Q: The target is a type II toxin-antitoxin system RatA family toxin from a Gammaproteobacteria bacterium, possibly just one domain of it.

Its sequence is: MNVVRSALLPYSASDMYRVVADIESYPQFIKFCTGADIISRDGDITVAKVHIEYSKLNIQFTTRNQNFPGRLIKMEKVDGPFIVLQGEWRFDALTDSACKVSVEMNFDFDNNVANTVLGPVFKKTIAMQLQAFQNRAEQLYAGQGSEAENA

The starting design, a 92-residue minibinder, is: MSELKKEAVKKIAKLVVKELKEEGVEVTEEQEELLREVVEKYVFPEFGFDEVSDEEFSEKLQLFVKGGAAYVLLLLEDFDDIDELYEWAKSQ

Folding the sequences together gives this model.
Amino acid sequence: MNVVRSALLPYSASDMYRVVADIESYPQFIKFCTGADIISRDGDITVAKVHIEYSKLNIQFTTRNQNFPGRLIKMEKVDGPFIVLQGEWRFDALTDSACKVSVEMNFDFDNNVANTVLGPVFKKTIAMQLQAFQNRAEQLYAGQGSEAENA
Amino acid sequence: MSELKKEAVKKIAKLVVKELKEEGVEVTEEQEELLREVVEKYVFPEFGFDEVSDEEFSEKLQLFVKGGAAYVLLLLEDFDDIDELYEWAKSQ
Repeated sequence: MNVVRSALLPYSASDMYRVVADIESYPQFIKFCTGADIISRDGDITVAKVHIEYSKLNIQFTTRNQNFPGRLIKMEKVDGPFIVLQGEWRFDALTDSACKVSVEMNFDFDNNVANTVLGPVFKKTIAMQLQAFQNRAEQLYAGQGSEAENA
Repeated sequence: MSELKKEAVKKIAKLVVKELKEEGVEVTEEQEELLREVVEKYVFPEFGFDEVSDEEFSEKLQLFVKGGAAYVLLLLEDFDDIDELYEWAKSQ
């Protein structure tokens, strides 16, 4: 399964990179994300465990992210119910205060029943992430007098 | 559609209604019927549930019900209400 999305946003590439890279904040604003824990940080590499709960369904997985500040985050599965999970976030500066944010994700679950049921659910969840990050950036940067750094 | 899958349609809609009510959203009986139509006519084809054998569907019923409900809840994020989702699904 494949998801591709992009948006032109009135925030710098650096600011949008920080929003996407702040994995520990995901439960504050990504619907159905109930946990996001950093396992390790070593140079440009972040390993994180993500918990998604849809009422009575749960998906839990661990990713390794290679971070290129202000430009790119590449991710791949380390653990979880996938044959493949990989993708990237790109941040292309248009001006000092505007960028194009792009996501591409490829995944398949490790069995046919999981692909039938969880596949469409997870595909839709990934497709919603770009809007969630746009909404988060608006919360953090659109002239509000407070920051949501403590959730 | 088999009686098993018709009953699953009802269970999916009921689970969606339960989740919406827990979030403070009021759902009418008419709106629950609209959700059943969305599940039967849009979700089932989208998931390929009609192509799953009744034996396999019965063995994994809880997963199919939970997955169908999760998908409807995700769809509702793109629409203002159940009525709007229904009209969109019907046009597909």

How does it sit?

A: Mainly along its third helix, where K60, L63, F64, A70, Y71 and L74 cover a helical stretch of the target that includes V113, V117, P120, V121, K124 and M128. The binder's F47 and F49 lie alongside, while its E19 and K66 reach the target's S55 and K56, respectively. Salt bridges tie it to target K31 and K124. All structures and outcomes here are computed, with the interface judged from predictions rather than measurements.

Q: The first round combines L15I and K66Y. L15 grazes target S55, while K66 lies against target K56 and L57 and hydrogen-bonds to the K56 backbone. Is the variant predicted to bind better, worse or the same?

A: Better, and it becomes the running best. Y66 gives up the hydrogen bond but covers target S55, K56 and L57, while I15 only brushes Y54. A ring may suit this surface better than a positive charge beside the target's lysine, though neither change is tested alone.

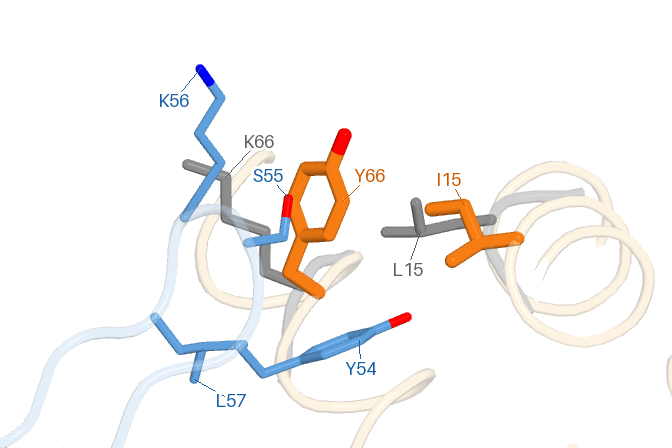
K66Y and L15I beside target Y54, S55, K56 and L57, with old side chains gray, new ones orange and target residues blue. Each close-up shows one of several predicted models, with close polar atoms joined by dashes; a bond that most other predictions lack is treated as absent in the text.

Q: Does Y66I, replacing that ring on target S55, K56 and L57, reduce predicted binding?

A: Yes, sharply, and no reliable binding pose emerges. Short, branched isoleucine probably lacks the reach that both tyrosine and lysine have.

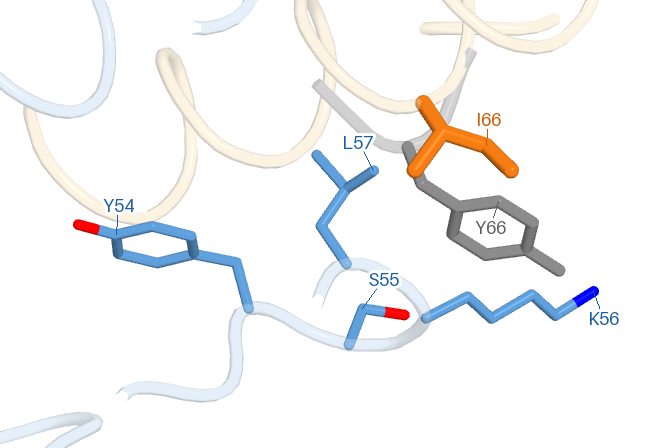
Y66I near target Y54, S55, K56 and L57.

Q: F47, in the binder's second helix, rests on target P120. Evaluate F47M: is a better, worse or equivalent binder expected?

A: A far better one, so M47 is carried forward. It keeps P120 and adds target V117, perhaps because a flexible chain settles where a rigid ring cannot. The binder's E23 also regains a salt bridge with target K31.

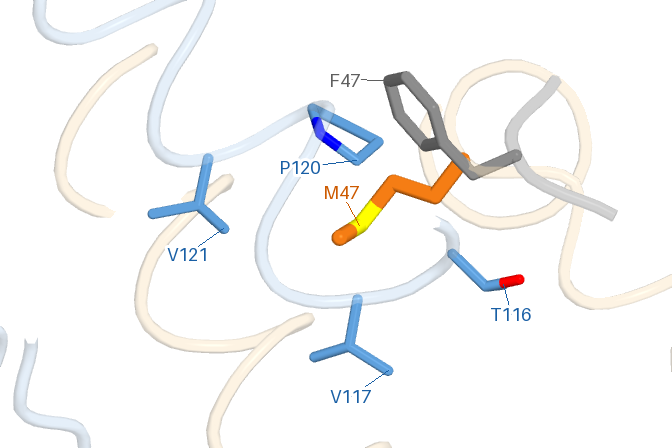
F47M with target T116, V117, P120 and V121.

Q: F64, in the third helix, touches target V113 and V117. How does F64W compare with the running best?

A: It is predicted to be worse. Tryptophan adds target T116, but the binder's F49 loses its own contact there. The larger ring may simply crowd out a neighbour.

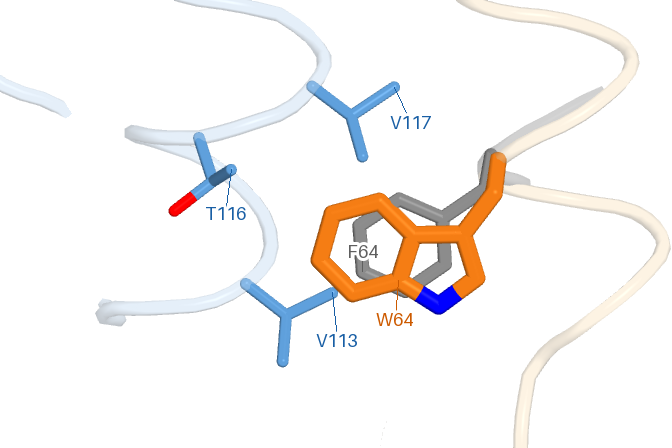
F64W against target V113, T116 and V117.

Q: Y71 lies across target P120, V121 and K124. Does Y71R weaken binding in the model?

A: Yes, greatly, leaving no dependable pose. Arginine removes a broad ring from a mostly nonpolar patch and probably brings positive charge close to K124.

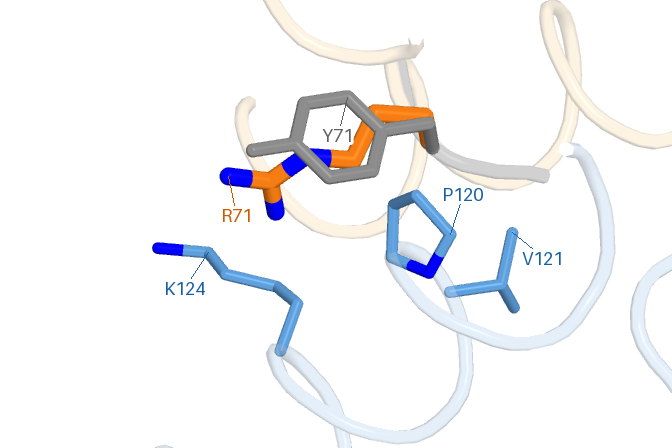
Y71R overlaid on the earlier design's pose, near target P120, V121 and K124.

Q: E19 hydrogen-bonds to target S55, and L74 nestles among target F32, Y54, V121, K124 and M128. What is the predicted verdict on E19R with L74F?

A: A far worse binder, with no convincing placement. Phenylalanine may overfill the leucine's pocket, or arginine may be repelled by nearby target lysines. The pair leaves the cause open.

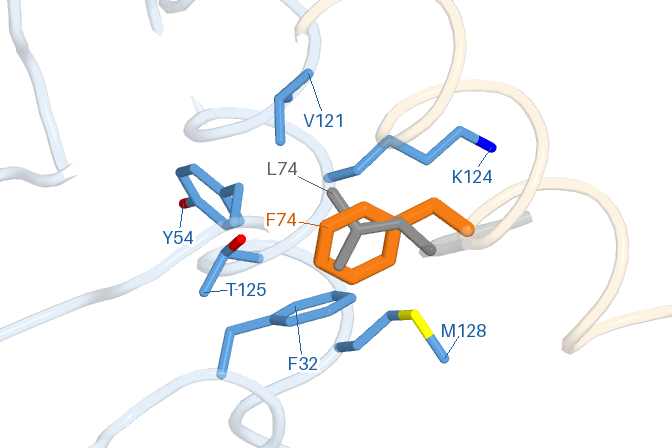
L74F among target F32, Y54, V121, K124, T125 and M128.

Q: G67 makes only glancing contact with target L57, V117 and V121. Is G67A expected to be better, worse or the same?

A: About the same, so glycine stays. The new methyl group meets target V117, while the binder's F49 slips off T116. There seems to be room for a methyl, but little net benefit.

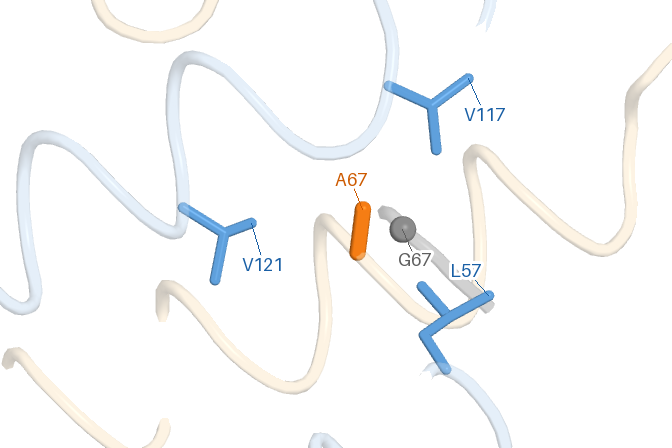
G67A facing target L57, V117 and V121.

Q: Y66 now rests on target K56 and L57, and E77 on target K31 and M128. Does Y66M with E77Y reduce predicted binding?

A: Yes, heavily, and the model finds no trustworthy pose. The variant gives up both the ring at 66 and an acid beside a target lysine, and either loss could matter.

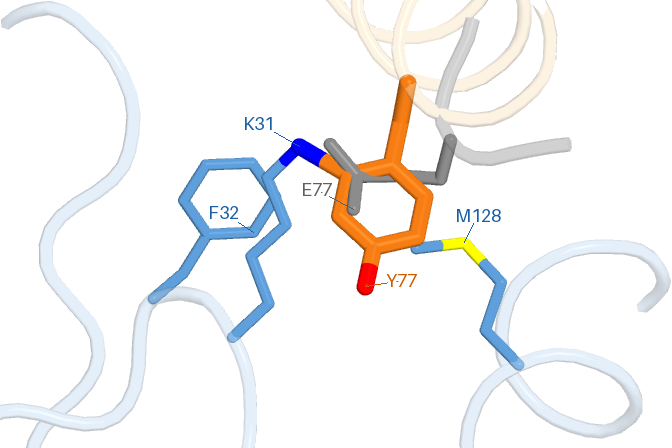
E77Y near target K31, F32 and M128.

Q: Back to the tyrosine on target P120, V121 and K124. Evaluate Y71I: better, worse or equivalent?

A: Far worse by prediction, with no settled pose. Since an uncharged replacement fares badly too, charge is unlikely to be the whole story for arginine. Tyrosine's broad, flat shape appears to count.

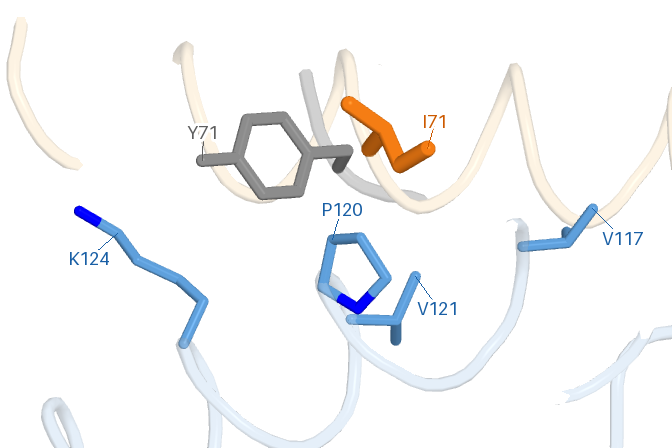
Y71I beside target V117, P120, V121 and K124.

Q: L74N alters only the leucine among target F32, Y54, V121, K124 and M128. Where is it predicted to stand against the running best?

A: Far below it, without a credible pose. Asparagine is near leucine in size but polar, and this greasy pocket probably offers its amide few partners.

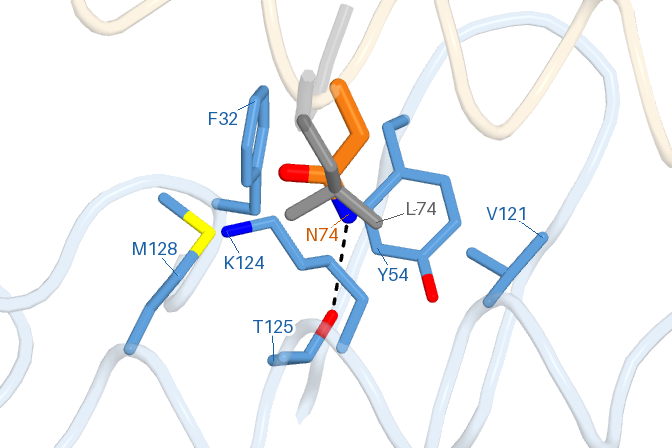
L74N among target F32, Y54, V121, K124, T125 and M128.

Q: Does E19D, shortening the first-helix acid that bonds to target S55, reduce modelled binding?

A: No, it holds about level, and E19 stays. Aspartate touches and hydrogen-bonds to target Y54 instead, which suggests this edge accepts either partner.

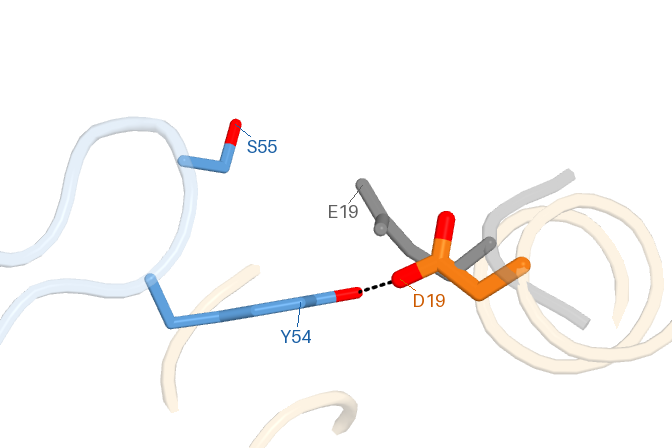
E19D beside target Y54 and S55.

Q: A70 sits against target Y54 and V121. Is A70E expected to make a better, worse or equivalent binder?

A: A far worse one. Glutamate keeps those contacts and hydrogen-bonds to the target backbone at S55 and K56, but the binder's E19 loses S55 and E23 loses its salt bridge. Burying a charge in a tight spot probably costs more than the new bonds repay.

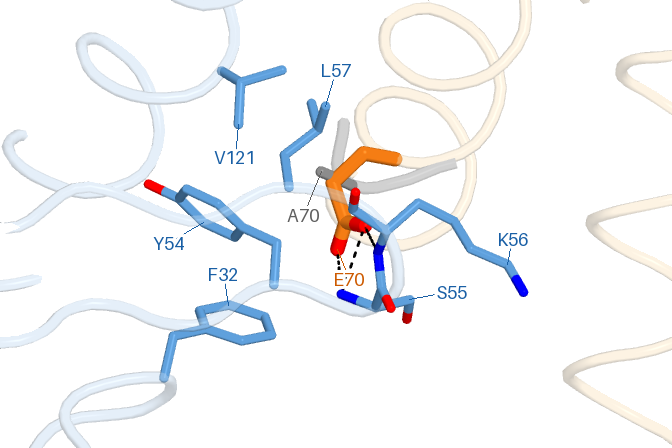
A70E with target F32, Y54, S55, K56, L57 and V121.

Q: Y66V and L74R replace the ring on target K56 and L57 and the leucine in the pocket by target F32 and M128. How does that prediction compare?

A: Far worse, with no firm pose. Valine is short and branched like isoleucine, and arginine is even more polar than asparagine. Both echo earlier setbacks, but their effects cannot be separated.

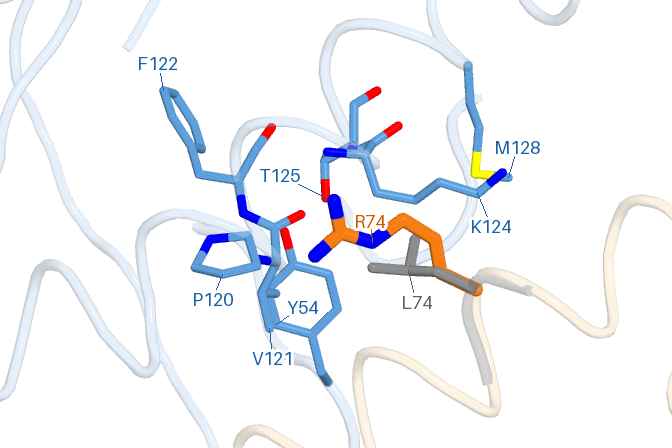
L74R overlaid on the earlier design's pose, among target Y54, P120, V121, F122, K124, T125 and M128.

Q: Does G67E, at the glycine skimming target L57, V117 and V121, lower predicted binding?

A: Yes, steeply, and no reliable pose remains. A gap that takes alanine is probably too narrow and nonpolar for glutamate.

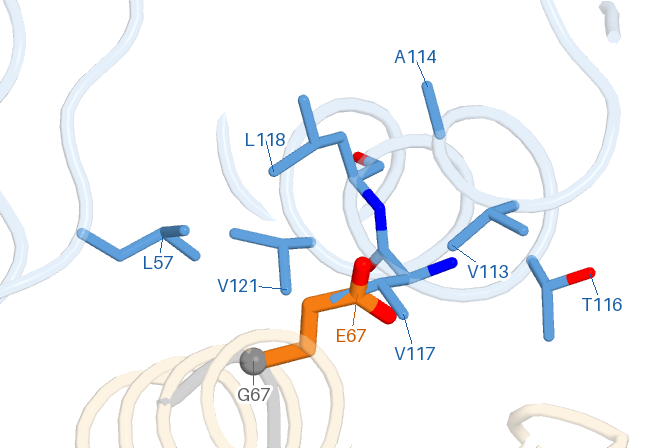
G67E overlaid on the earlier design's pose, near target L57, V113, A114, T116, V117, L118 and V121.

Q: Evaluate A70P, again at the alanine on target Y54 and V121. What is expected?

A: A far worse binder. Proline keeps both contacts and adds target F32, though the binder's L74 loses Y54. The contacts hardly explain so large a drop; proline may strain the helix that carries most of the interface.

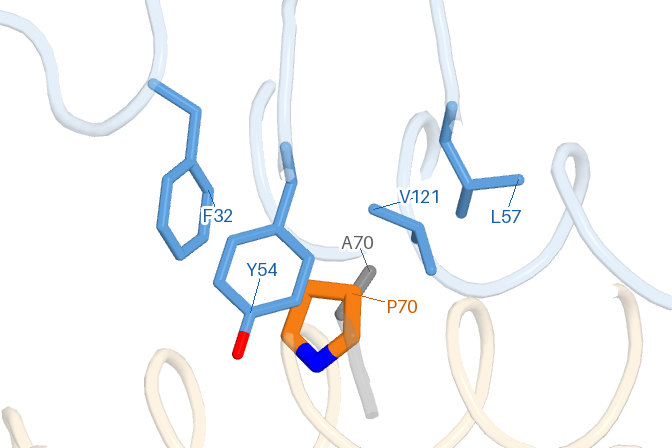
A70P with target F32, Y54, L57 and V121.

Q: E19 bonds to target S55, and F64 touches target V113 and V117. Is E19T with F64I predicted to be better, worse or the same?

A: About the same, and neither is kept. Threonine preserves the S55 hydrogen bond, while isoleucine holds V113 but loses V117. Both positions seem to tolerate something smaller, although a gain at one could mask a loss at the other.

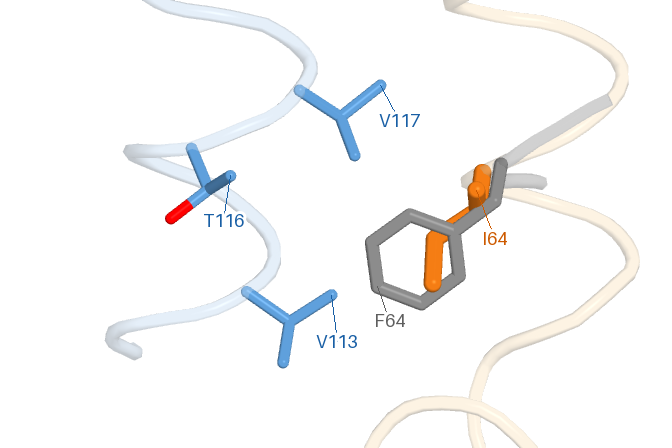
F64I near target V113, T116 and V117.

Q: L63, in the third helix, touches just target V117. Does L63F reduce predicted binding?

A: No, it increases it, giving a new running best. Phenylalanine keeps V117 and reaches target L57, V113, A114 and L118. It apparently fills a nonpolar hollow that leucine leaves partly empty.

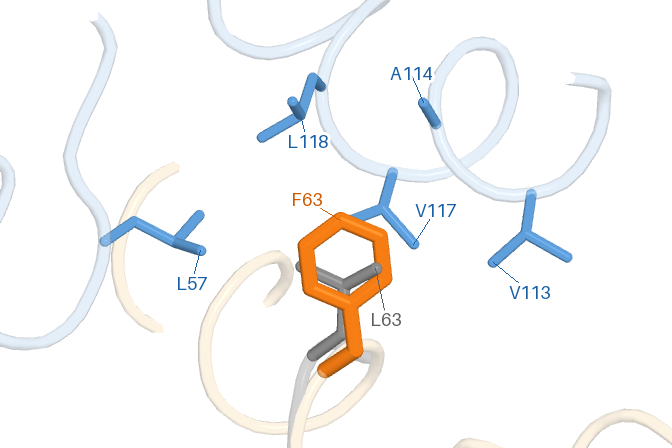
L63F among target L57, V113, A114, V117 and L118.

Q: K60 leans on target V113. Evaluate K60N: better, worse or equivalent in the model?

A: Roughly equivalent, so lysine stays. Asparagine still touches V113, suggesting this rim position needs neither length nor charge.

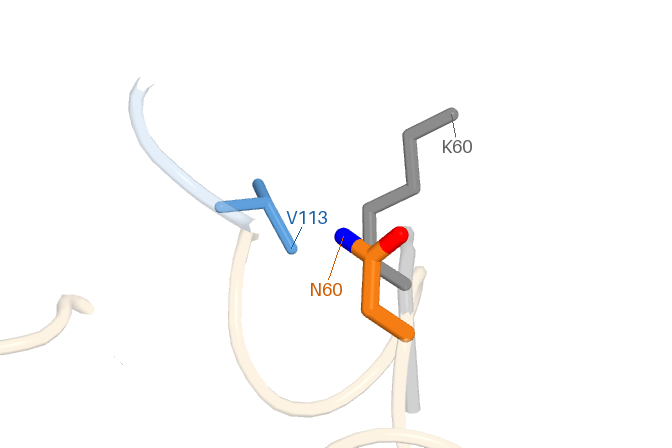
K60N beside target V113.

Q: Which design is best overall?

A: The one carrying L15I, F47M, L63F and K66Y. It is predicted to bind far better than the start, with a confidently modelled interface.

Its sequence is: MSELKKEAVKKIAKIVVKELKEEGVEVTEEQEELLREVVEKYVFPEMGFDEVSDEEFSEKLQFFVYGGAAYVLLLLEDFDDIDELYEWAKSQ

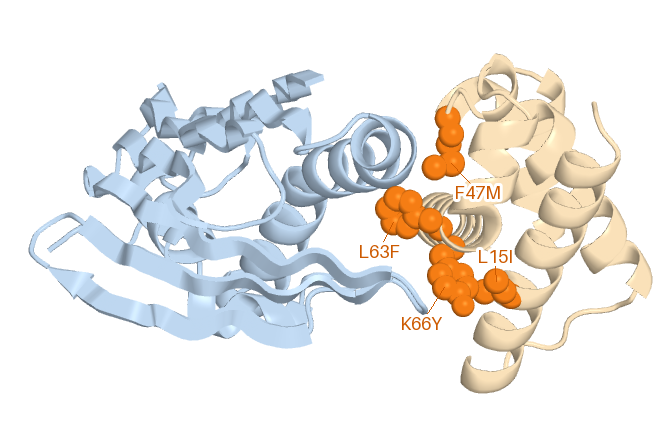
The whole final complex, with the target pale blue, the binder pale orange and side chains that differ from the start as orange spheres.

Q: What does this target want from a binder?

A: The predictions favor a helix laying well-fitted nonpolar side chains along the target's V113 to M128 stretch. On the binder, that means phenylalanine in the hollow at 63, tyrosine at 66 against target K56 and L57, tyrosine at 71 over target P120 and V121, and leucine in the pocket at 74. Flexible methionine at 47 supports them from the next helix. Between these, the models favor small residues: glycine or alanine at 67, and alanine at 70.

At the edges, the binder's D78 pairs with target K124, position 19 appears to accept several small or acidic hydrogen-bonding side chains, and 60 takes lysine or asparagine. The predictions argue against charge at 67, 70 or 71, proline at 70, a polar residue at 74, isoleucine in place of either tyrosine, and tryptophan at 64. Added contacts seem to help only when the side chain suits its site and leaves its neighbours' packing intact.